A nanobody against a Bacteroidales single-stranded DNA-binding protein

A tryptophan set among acidic residues on a strand is the landmark of this site on a single-stranded DNA-binding protein from Bacteroidales. Neighbouring strands and a short loop add arginines, glutamates and a phenylalanine. All structures here are computed, and every verdict on binding comes from a prediction about the interface, with nothing measured.

Target sequence: MKKFENTFAVSGFVGRDAEIRQFANTSVARFSMAVGRTEKSGDESTRISAFMNIEAWRKNEKAESFDILTKGSLITVEGHFKPEEWTDADGVKHNRVILVATRFYPTADKEQKAEKQEKES

Starting nanobody: EVQLVESGGGVVQPGGSLRLSCAASGSSFSGSAMAWYRQAPGKQRELVALIFSDGDIDSADSVKGRFTISRVNAKDTVYLQMNSLRPEDTALYYCYMLSAFGGGFEDYWGQGTLVTVSS

The predicted pose of the binder on its target:
Amino acid sequence: MKKFENTFAVSGFVGRDAEIRQFANTSVARFSMAVGRTEKSGDESTRISAFMNIEAWRKNEKAESFDILTKGSLITVEGHFKPEEWTDADGVKHNRVILVATRFYPTADKEQKAEKQEKES
Amino acid sequence: EVQLVESGGGVVQPGGSLRLSCAASGSSFSGSAMAWYRQAPGKQRELVALIFSDGDIDSADSVKGRFTISRVNAKDTVYLQMNSLRPEDTALYYCYMLSAFGGGFEDYWGQGTLVTVSS
């Protein structure tokens, strides 16, 4: 069954502690993570990486989940792209894509449990 | 440079209405969350209402049903319609912009507009 997809998934290290803003019922976090790919050129491989900026929000009762968004944490983020458009004061049109996390969680279970992976998959 | 200019404050009797406006310049208004905060004498600044870039709203319980936040992105303006005003709503009302920039947030504040509710 086919449906229109708008999703992303990336893993990487958080670049700096997330900035969090708490409002009456909702909290929002912004953070960055280093995301890369290994690219091949003949027999050589090159690591290409860059920081990606990600936004997440939660109801205040669930905002403690943001505690894992600290510098150096290895996390996996799943989410979707949110396109935005606006026209500035000079009449110039702009657009951007906001990376919105719907799920985020430690990737450490995957790396730190190599014995588990050898035993079972 | 981001500037937030509030207007619409004044003196009203209890039960009255006011509409606050905040005009923004110098940033991506449509991509920013906008809010109104207030500070009464001797009290801490508190959130009144927030409107996200997609239009979702988060209001303090104390003003639900009486105050309505709205935005018009084409005018770079956020509004606060205040109805059924009470003396405890007397405060300096600040416009606030939360702009996403780089890997974090940028906070911007207006100078405030005074609302006085008294008989």

Residues are numbered sequentially along each chain, not by an antibody scheme. Every substitution is in the binder, and each mutant is compared with the reference, the best design so far.

What does D58N do in CDR2? The modelled interface deteriorates. The binder's D58 hydrogen-bonds to the backbone of target A24, N25 and T26, while the mutant cannot be placed reliably. A carboxylate is well suited to accepting bonds from backbone NH groups, a job a neutral amide may do less well.

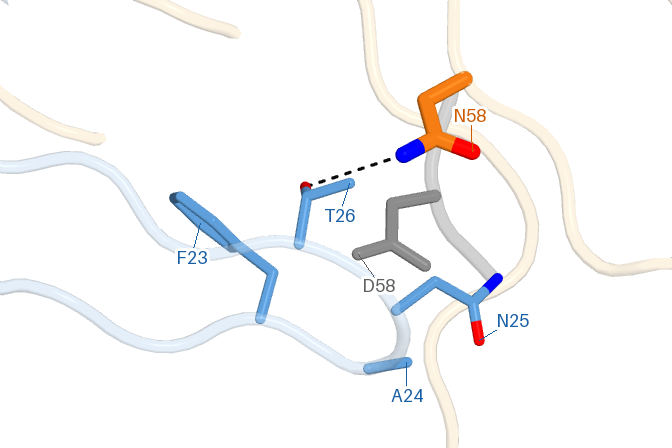
D58N beside target F23 to T26, with the old side chain gray, the new one orange and target residues blue. Here and below, any dashes link polar atoms that lie close in one sampled model; the discussion ignores those that don't recur across predictions.

How does S30H in CDR1 fare with D58V? The pair makes the modelled interface deteriorate. Binder S30 only grazes target E85, whereas D58 holds the loop through hydrogen bonds that valine's side chain cannot make. That is a plausible cause, but the mutant's position is uncertain and the substitutions are not separated.

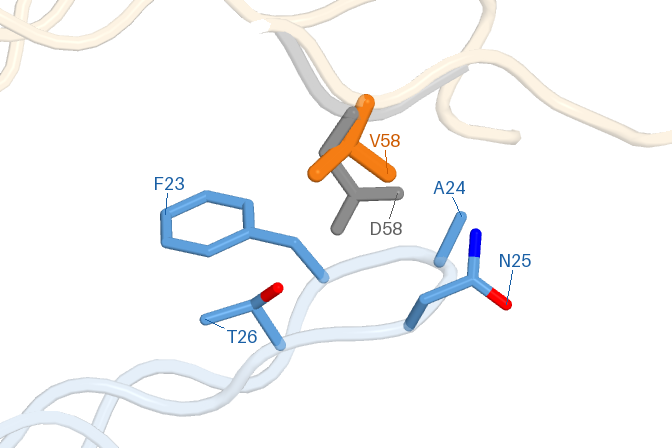
D58V, laid onto the reference pose, near target A24, N25 and T26.

What about larger residues in all three CDRs, with S28M, D58Y and A100W? The modelled interface deteriorates. In the reference, binder S28 rests on target W86, D58 on the loop and A100 on target R30. Added bulk could crowd any of these spots, and no dependable pose emerges to show which.

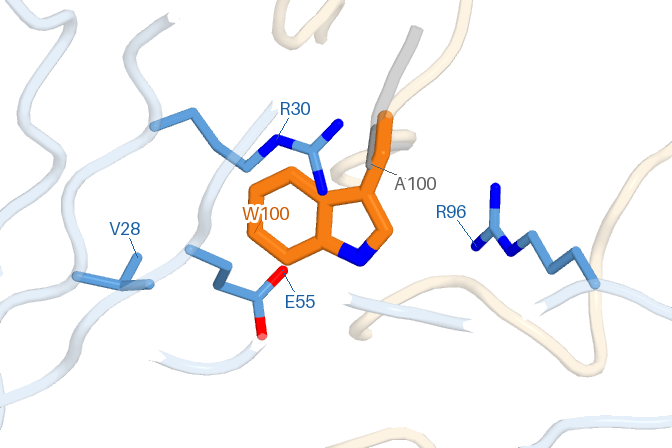
A100W, laid onto the reference pose, among target V28, R30, E55 and R96.

Can threonine serve in CDR2, as D58T? Here too the modelled interface deteriorates, leaving no trustworthy placement. Threonine can hydrogen-bond, but it is uncharged and branches near the backbone, so it probably cannot reproduce aspartate's hold on the target loop.

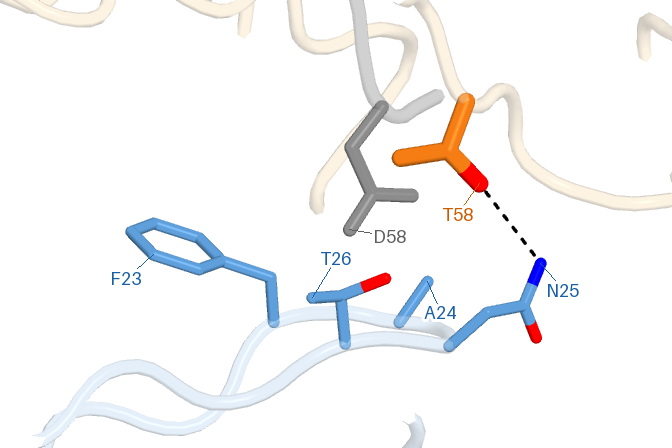
D58T next to target A24, N25 and T26.

What follows from D54N in CDR2, with Y96Q and F105Y in CDR3? The modelled interface deteriorates. Binder D54 has no lasting contact and Y96 just brushes target R21 and F23, but F105 lies against target E19, R21, V28, A29 and R30. An added hydroxyl may fit poorly there, although this unreliably placed triple mutant cannot establish that.

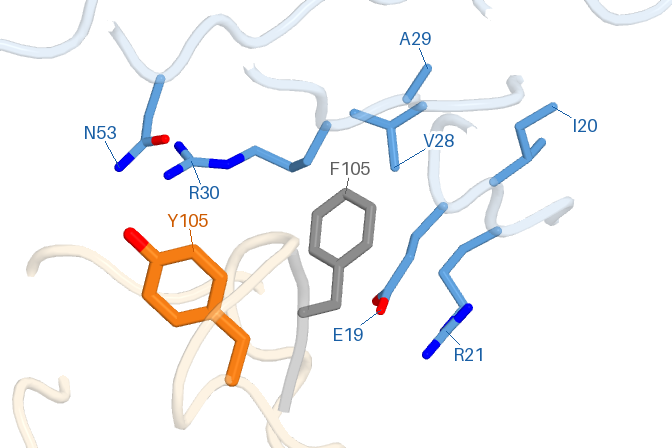
F105Y, laid onto the reference pose, near target E19, R21, V28 and R30.

How does D58N behave alongside S30F in CDR1 and S59Y in CDR2? The modelled interface deteriorates, with no convincing pose. The binder's serines sit at the fringe, S30 by target E85 and S59 by A24 and N25. Aromatic rings in their place do not make up for D58N, which is harmful alone.

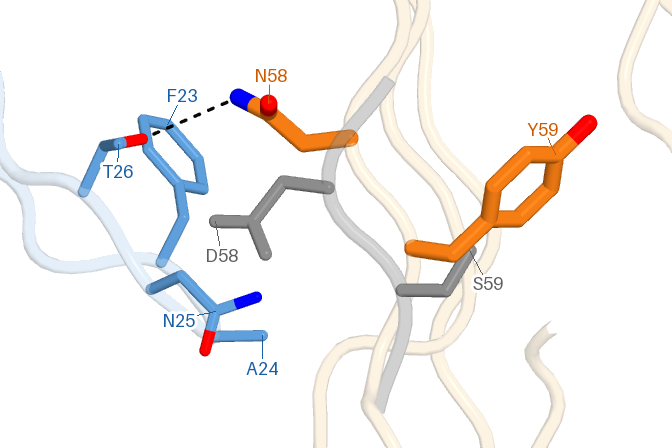
D58N and S59Y beside target F23 to T26.

What happens with G104R in CDR3? The modelled interface improves, and this mutant becomes the reference. The glycine hardly reaches target E19 and R30, and the arginine comes near target R16, a like charge. These contacts do not explain the gain, though the acidic E19 is a possible partner.

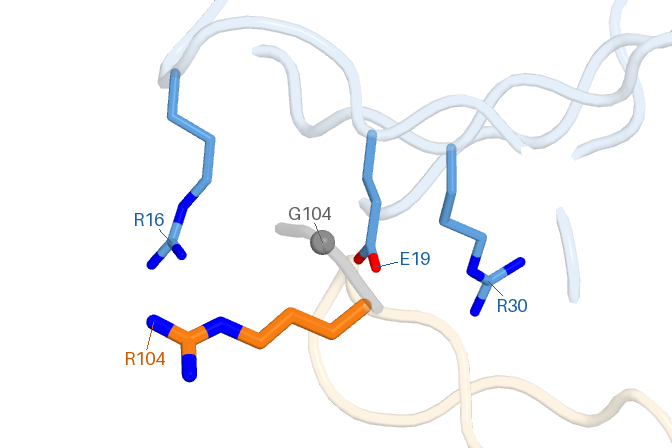
G104R near target R16, E19 and R30.

What comes of G31I in CDR1 together with S53R in CDR2? The modelled interface improves, and both are carried forward. Binder I31 lies against target E84 and W86, where glycine offered almost nothing. Binder R53 trades serine's hydrogen bond to target K82 for salt bridges with E55 and E84, despite nearby K82 and R96. Both additions suit their surroundings, so the credit cannot be divided.

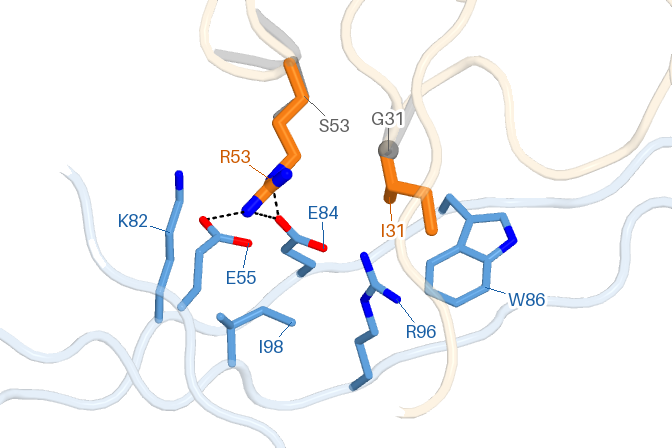
S53R and G31I, with the old binder laid onto the new pose, near target E55, K82, E84 and W86.

How does CDR3 take F101D and F105Q? The modelled interface deteriorates sharply, and the binder has no credible pose. Binder F101 only skims target R96, but F105 covers the patch around target V28. Swapping both rings for polar groups probably removes useful nonpolar surface.

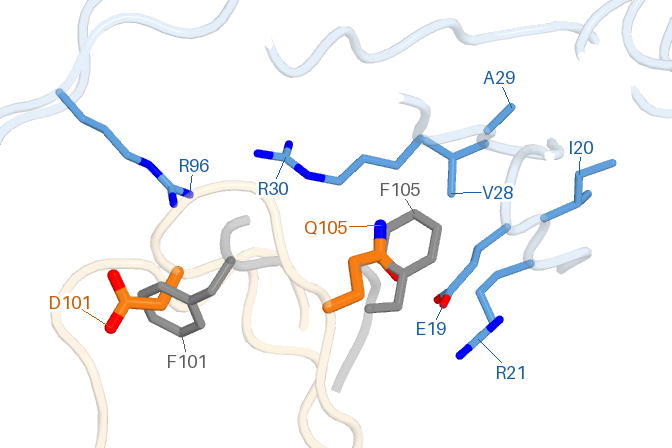
F105Q and F101D, laid onto the reference pose, near target E19, R21, V28 and R96.

And F105L alone, in the same loop? The modelled interface deteriorates. Leucine keeps the backbone hydrogen bond to target E19 and adds one to R21, but no longer reaches V28 or A29. Binder A100 also loses its backbone bond to target R96. The ring seems to fill this patch more completely.

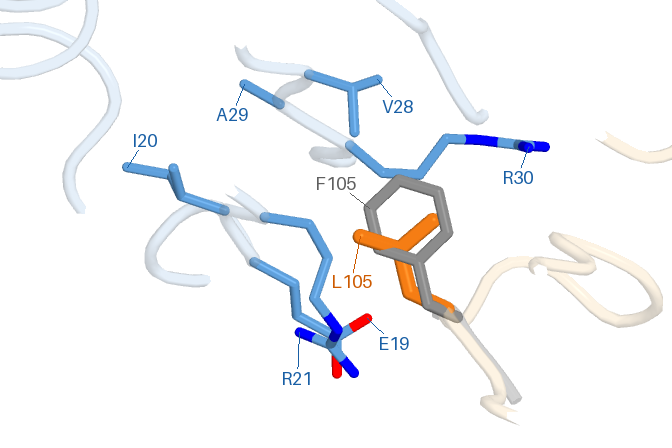
F105L among target E19, R21, V28, A29 and R30.

What do F52I in CDR2 and G102T and F105H in CDR3 do together? They make the modelled interface deteriorate. The pose shifts, and binder I52 keeps target W57 but loses F23, while T102 stays peripheral. H105 still touches target E19 and R21, yet gives up the backbone bond and the contacts with V28, A29 and R30. Binder I31 also leaves target W86, so the losses are widespread.

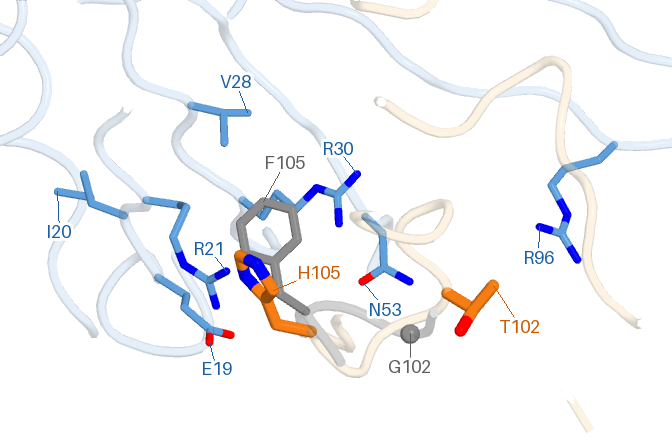
F105H and G102T near target E19, R21, R30 and N53.

What is the effect of A100F in CDR3? The modelled interface is essentially unchanged, and the reference stays. The backbone bond to target R96 survives, but alanine's contact with target R30 goes, as does that of binder S27 with target D88. The ring finds no steady partner in this setting.

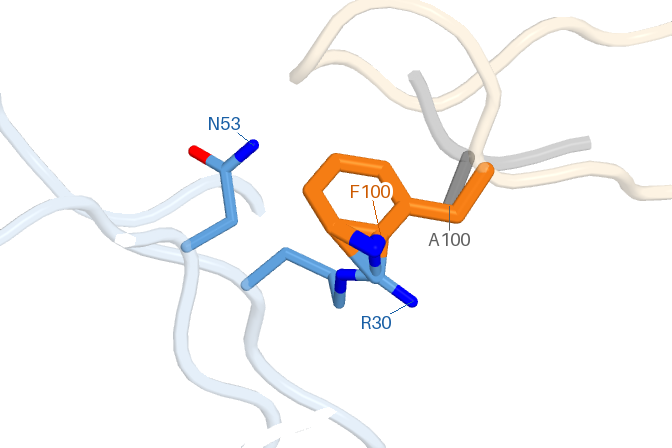
A100F near target R30 and N53.

What if two CDR3 glycines are replaced, with G102T and G103P? The modelled interface deteriorates. Binder T102 makes little contact, and P103 leans on target N53 in place of glycine's backbone bonds to R16 and N53. Binder L98 and A100 lose target R21 and R30 respectively, suggesting that the stiffer loop sits differently.

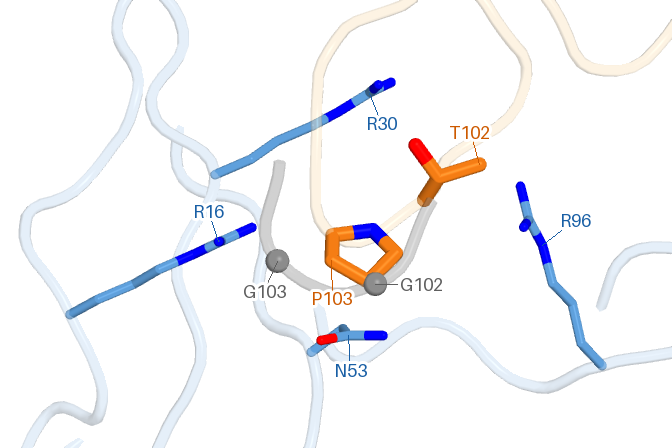
G103P and G102T near target R16, R30, N53 and R96.

How does G103P fare with F52K in CDR2 and D107E in CDR3? The modelled interface improves, making this the new reference. Binder K52 keeps target W57 while letting go of F23, and the longer E107 lies along target R21 as well as keeping the salt bridge. P103 makes only glancing contact, but binder G102 gains a backbone bond to target R30. Proline is evidently tolerable with that glycine retained, though no substitution can be credited alone.

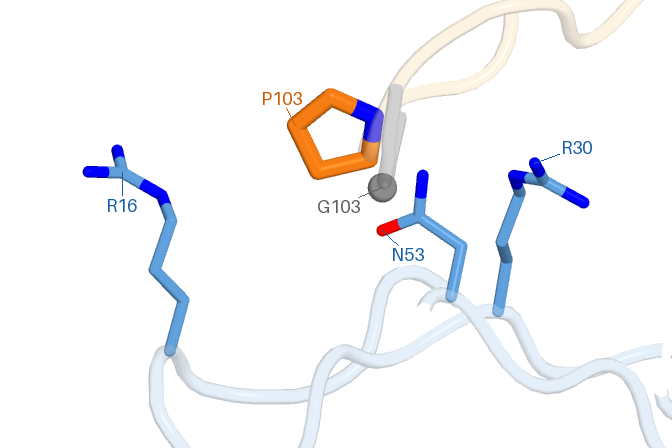
G103P near target R16, R30 and N53.

What results from S59Q in CDR2 with A100Q and P103R in CDR3? The modelled interface deteriorates. Binder Q59 keeps the backbone bond to target N25, and Q100 exchanges packing against target R30 for a backbone bond to it. Binder R103 brings another positive charge close to target R16, so repulsion may contribute.

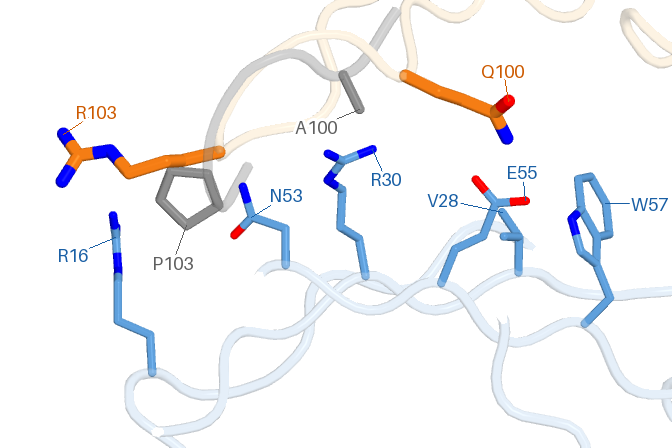
A100Q and P103R near target R16, V28, R30 and E55.

What does A100F do in the current CDR3? This time the modelled interface improves, and the mutant takes over as reference. The ring settles against target V28 and E55, while its backbone bonds to target R30 as well as R96. Binder F101 also gains a backbone bond to R96. The intervening substitutions at 52, 103 and 107 may have positioned the loop so that the ring can fit.

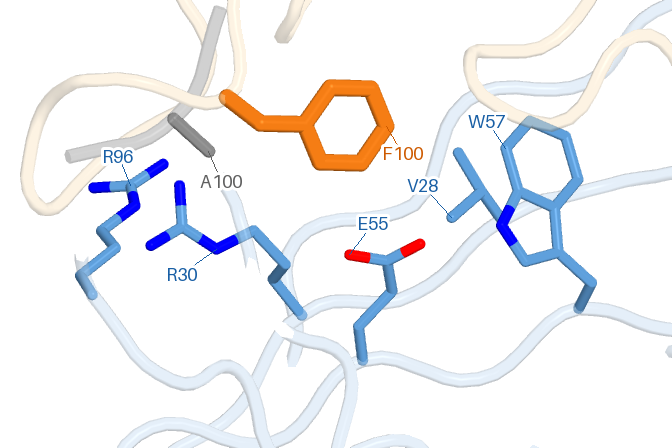
A100F among target V28, R30, E55 and R96.

How do F101Y, F105L and E106D combine in CDR3? The modelled interface holds about level, so none is adopted. Binder Y101 meets target W86 and R96 just as phenylalanine does, and position 106 stays out of steady contact. L105 loses target V28 but adds a backbone bond to R21, and binder Y96 gains target F23, perhaps offsetting the loss.

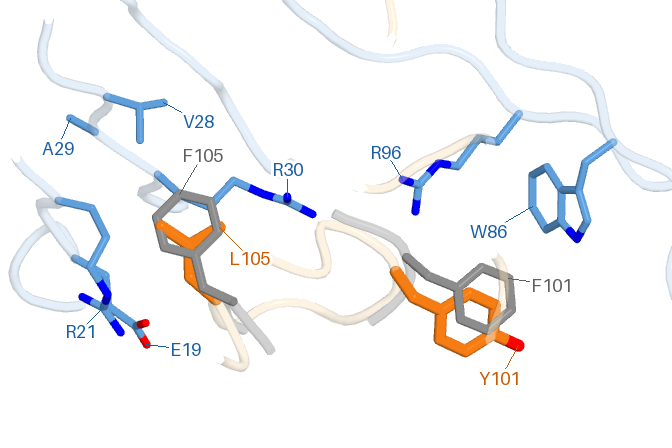
F105L and F101Y near target E19, R21, V28 and W86.

What does R53Q change in CDR2? The modelled interface deteriorates. The salt bridges to target E55 and E84 disappear, and glutamine merely brushes E55, W57 and K82. This single substitution suggests that pairing with the glutamates outweighs the cost of a like charge near K82.

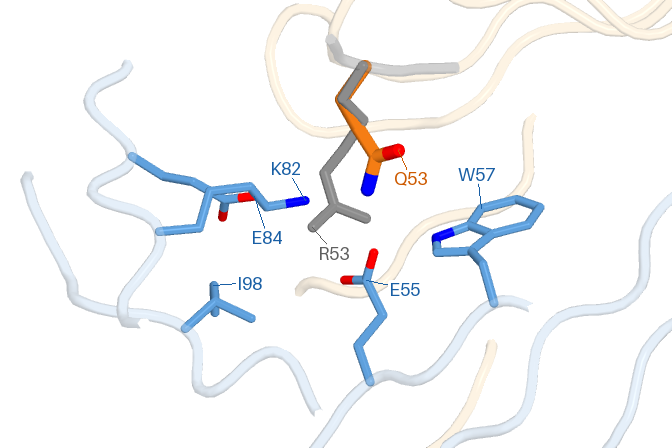
R53Q near target E55, W57, K82 and E84.

And F101Y with F105L, leaving E106 in place? The modelled interface stays much the same. Binder Y101 preserves the contacts with target W86 and R96, L105 again misses V28, and binder Y96 again meets target F23. Leucine seems tolerable in this setting, perhaps because binder F100 now also reaches V28.

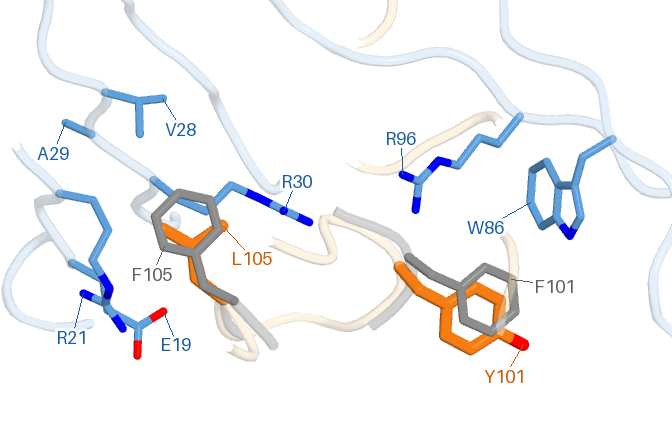
F105L and F101Y near target R21, R30, W86 and R96.

The best design overall is the reference that gained A100F. It carries G31I, F52K, S53R, A100F, G103P, G104R and D107E, and its modelled interface is confidently placed and greatly improved over the start.

Final nanobody: EVQLVESGGGVVQPGGSLRLSCAASGSSFSISAMAWYRQAPGKQRELVALIKRDGDIDSADSVKGRFTISRVNAKDTVYLQMNSLRPEDTALYYCYMLSFFGPRFEEYWGQGTLVTVSS

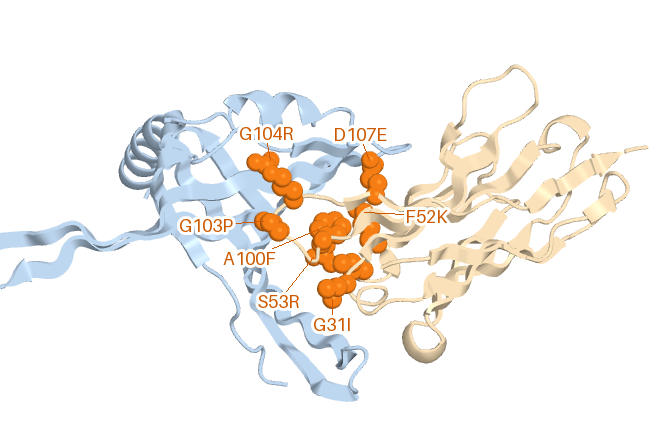
The whole final complex, with the target pale blue, the binder pale orange and side chains that differ from the start as orange spheres.

The predictions favor aspartate at binder position 58, facing the backbone of target A24 to T26, with binder L47 and L50 against target F23. They favor arginine at 53 for target E55 and E84, an acid at 107 for target R21, and arginine at 104, which ends up salt-bridged to target E19.

Nonpolar side chains suit the rest: isoleucine at binder 31 and an aromatic ring at 101 against target W86, and phenylalanines at 100 and 105 around target V28. The ring at 100 helps only in the right setting, and leucine at 105 is at best neutral. The CDR3 backbone should stay free to bond with target E19, R30 and R96.

The predictions argue against replacing binder D58 or neutralizing R53. On weaker evidence from combined substitutions, they also discourage polar residues at 105, threonine at 102 and arginine at 103 beside target R16.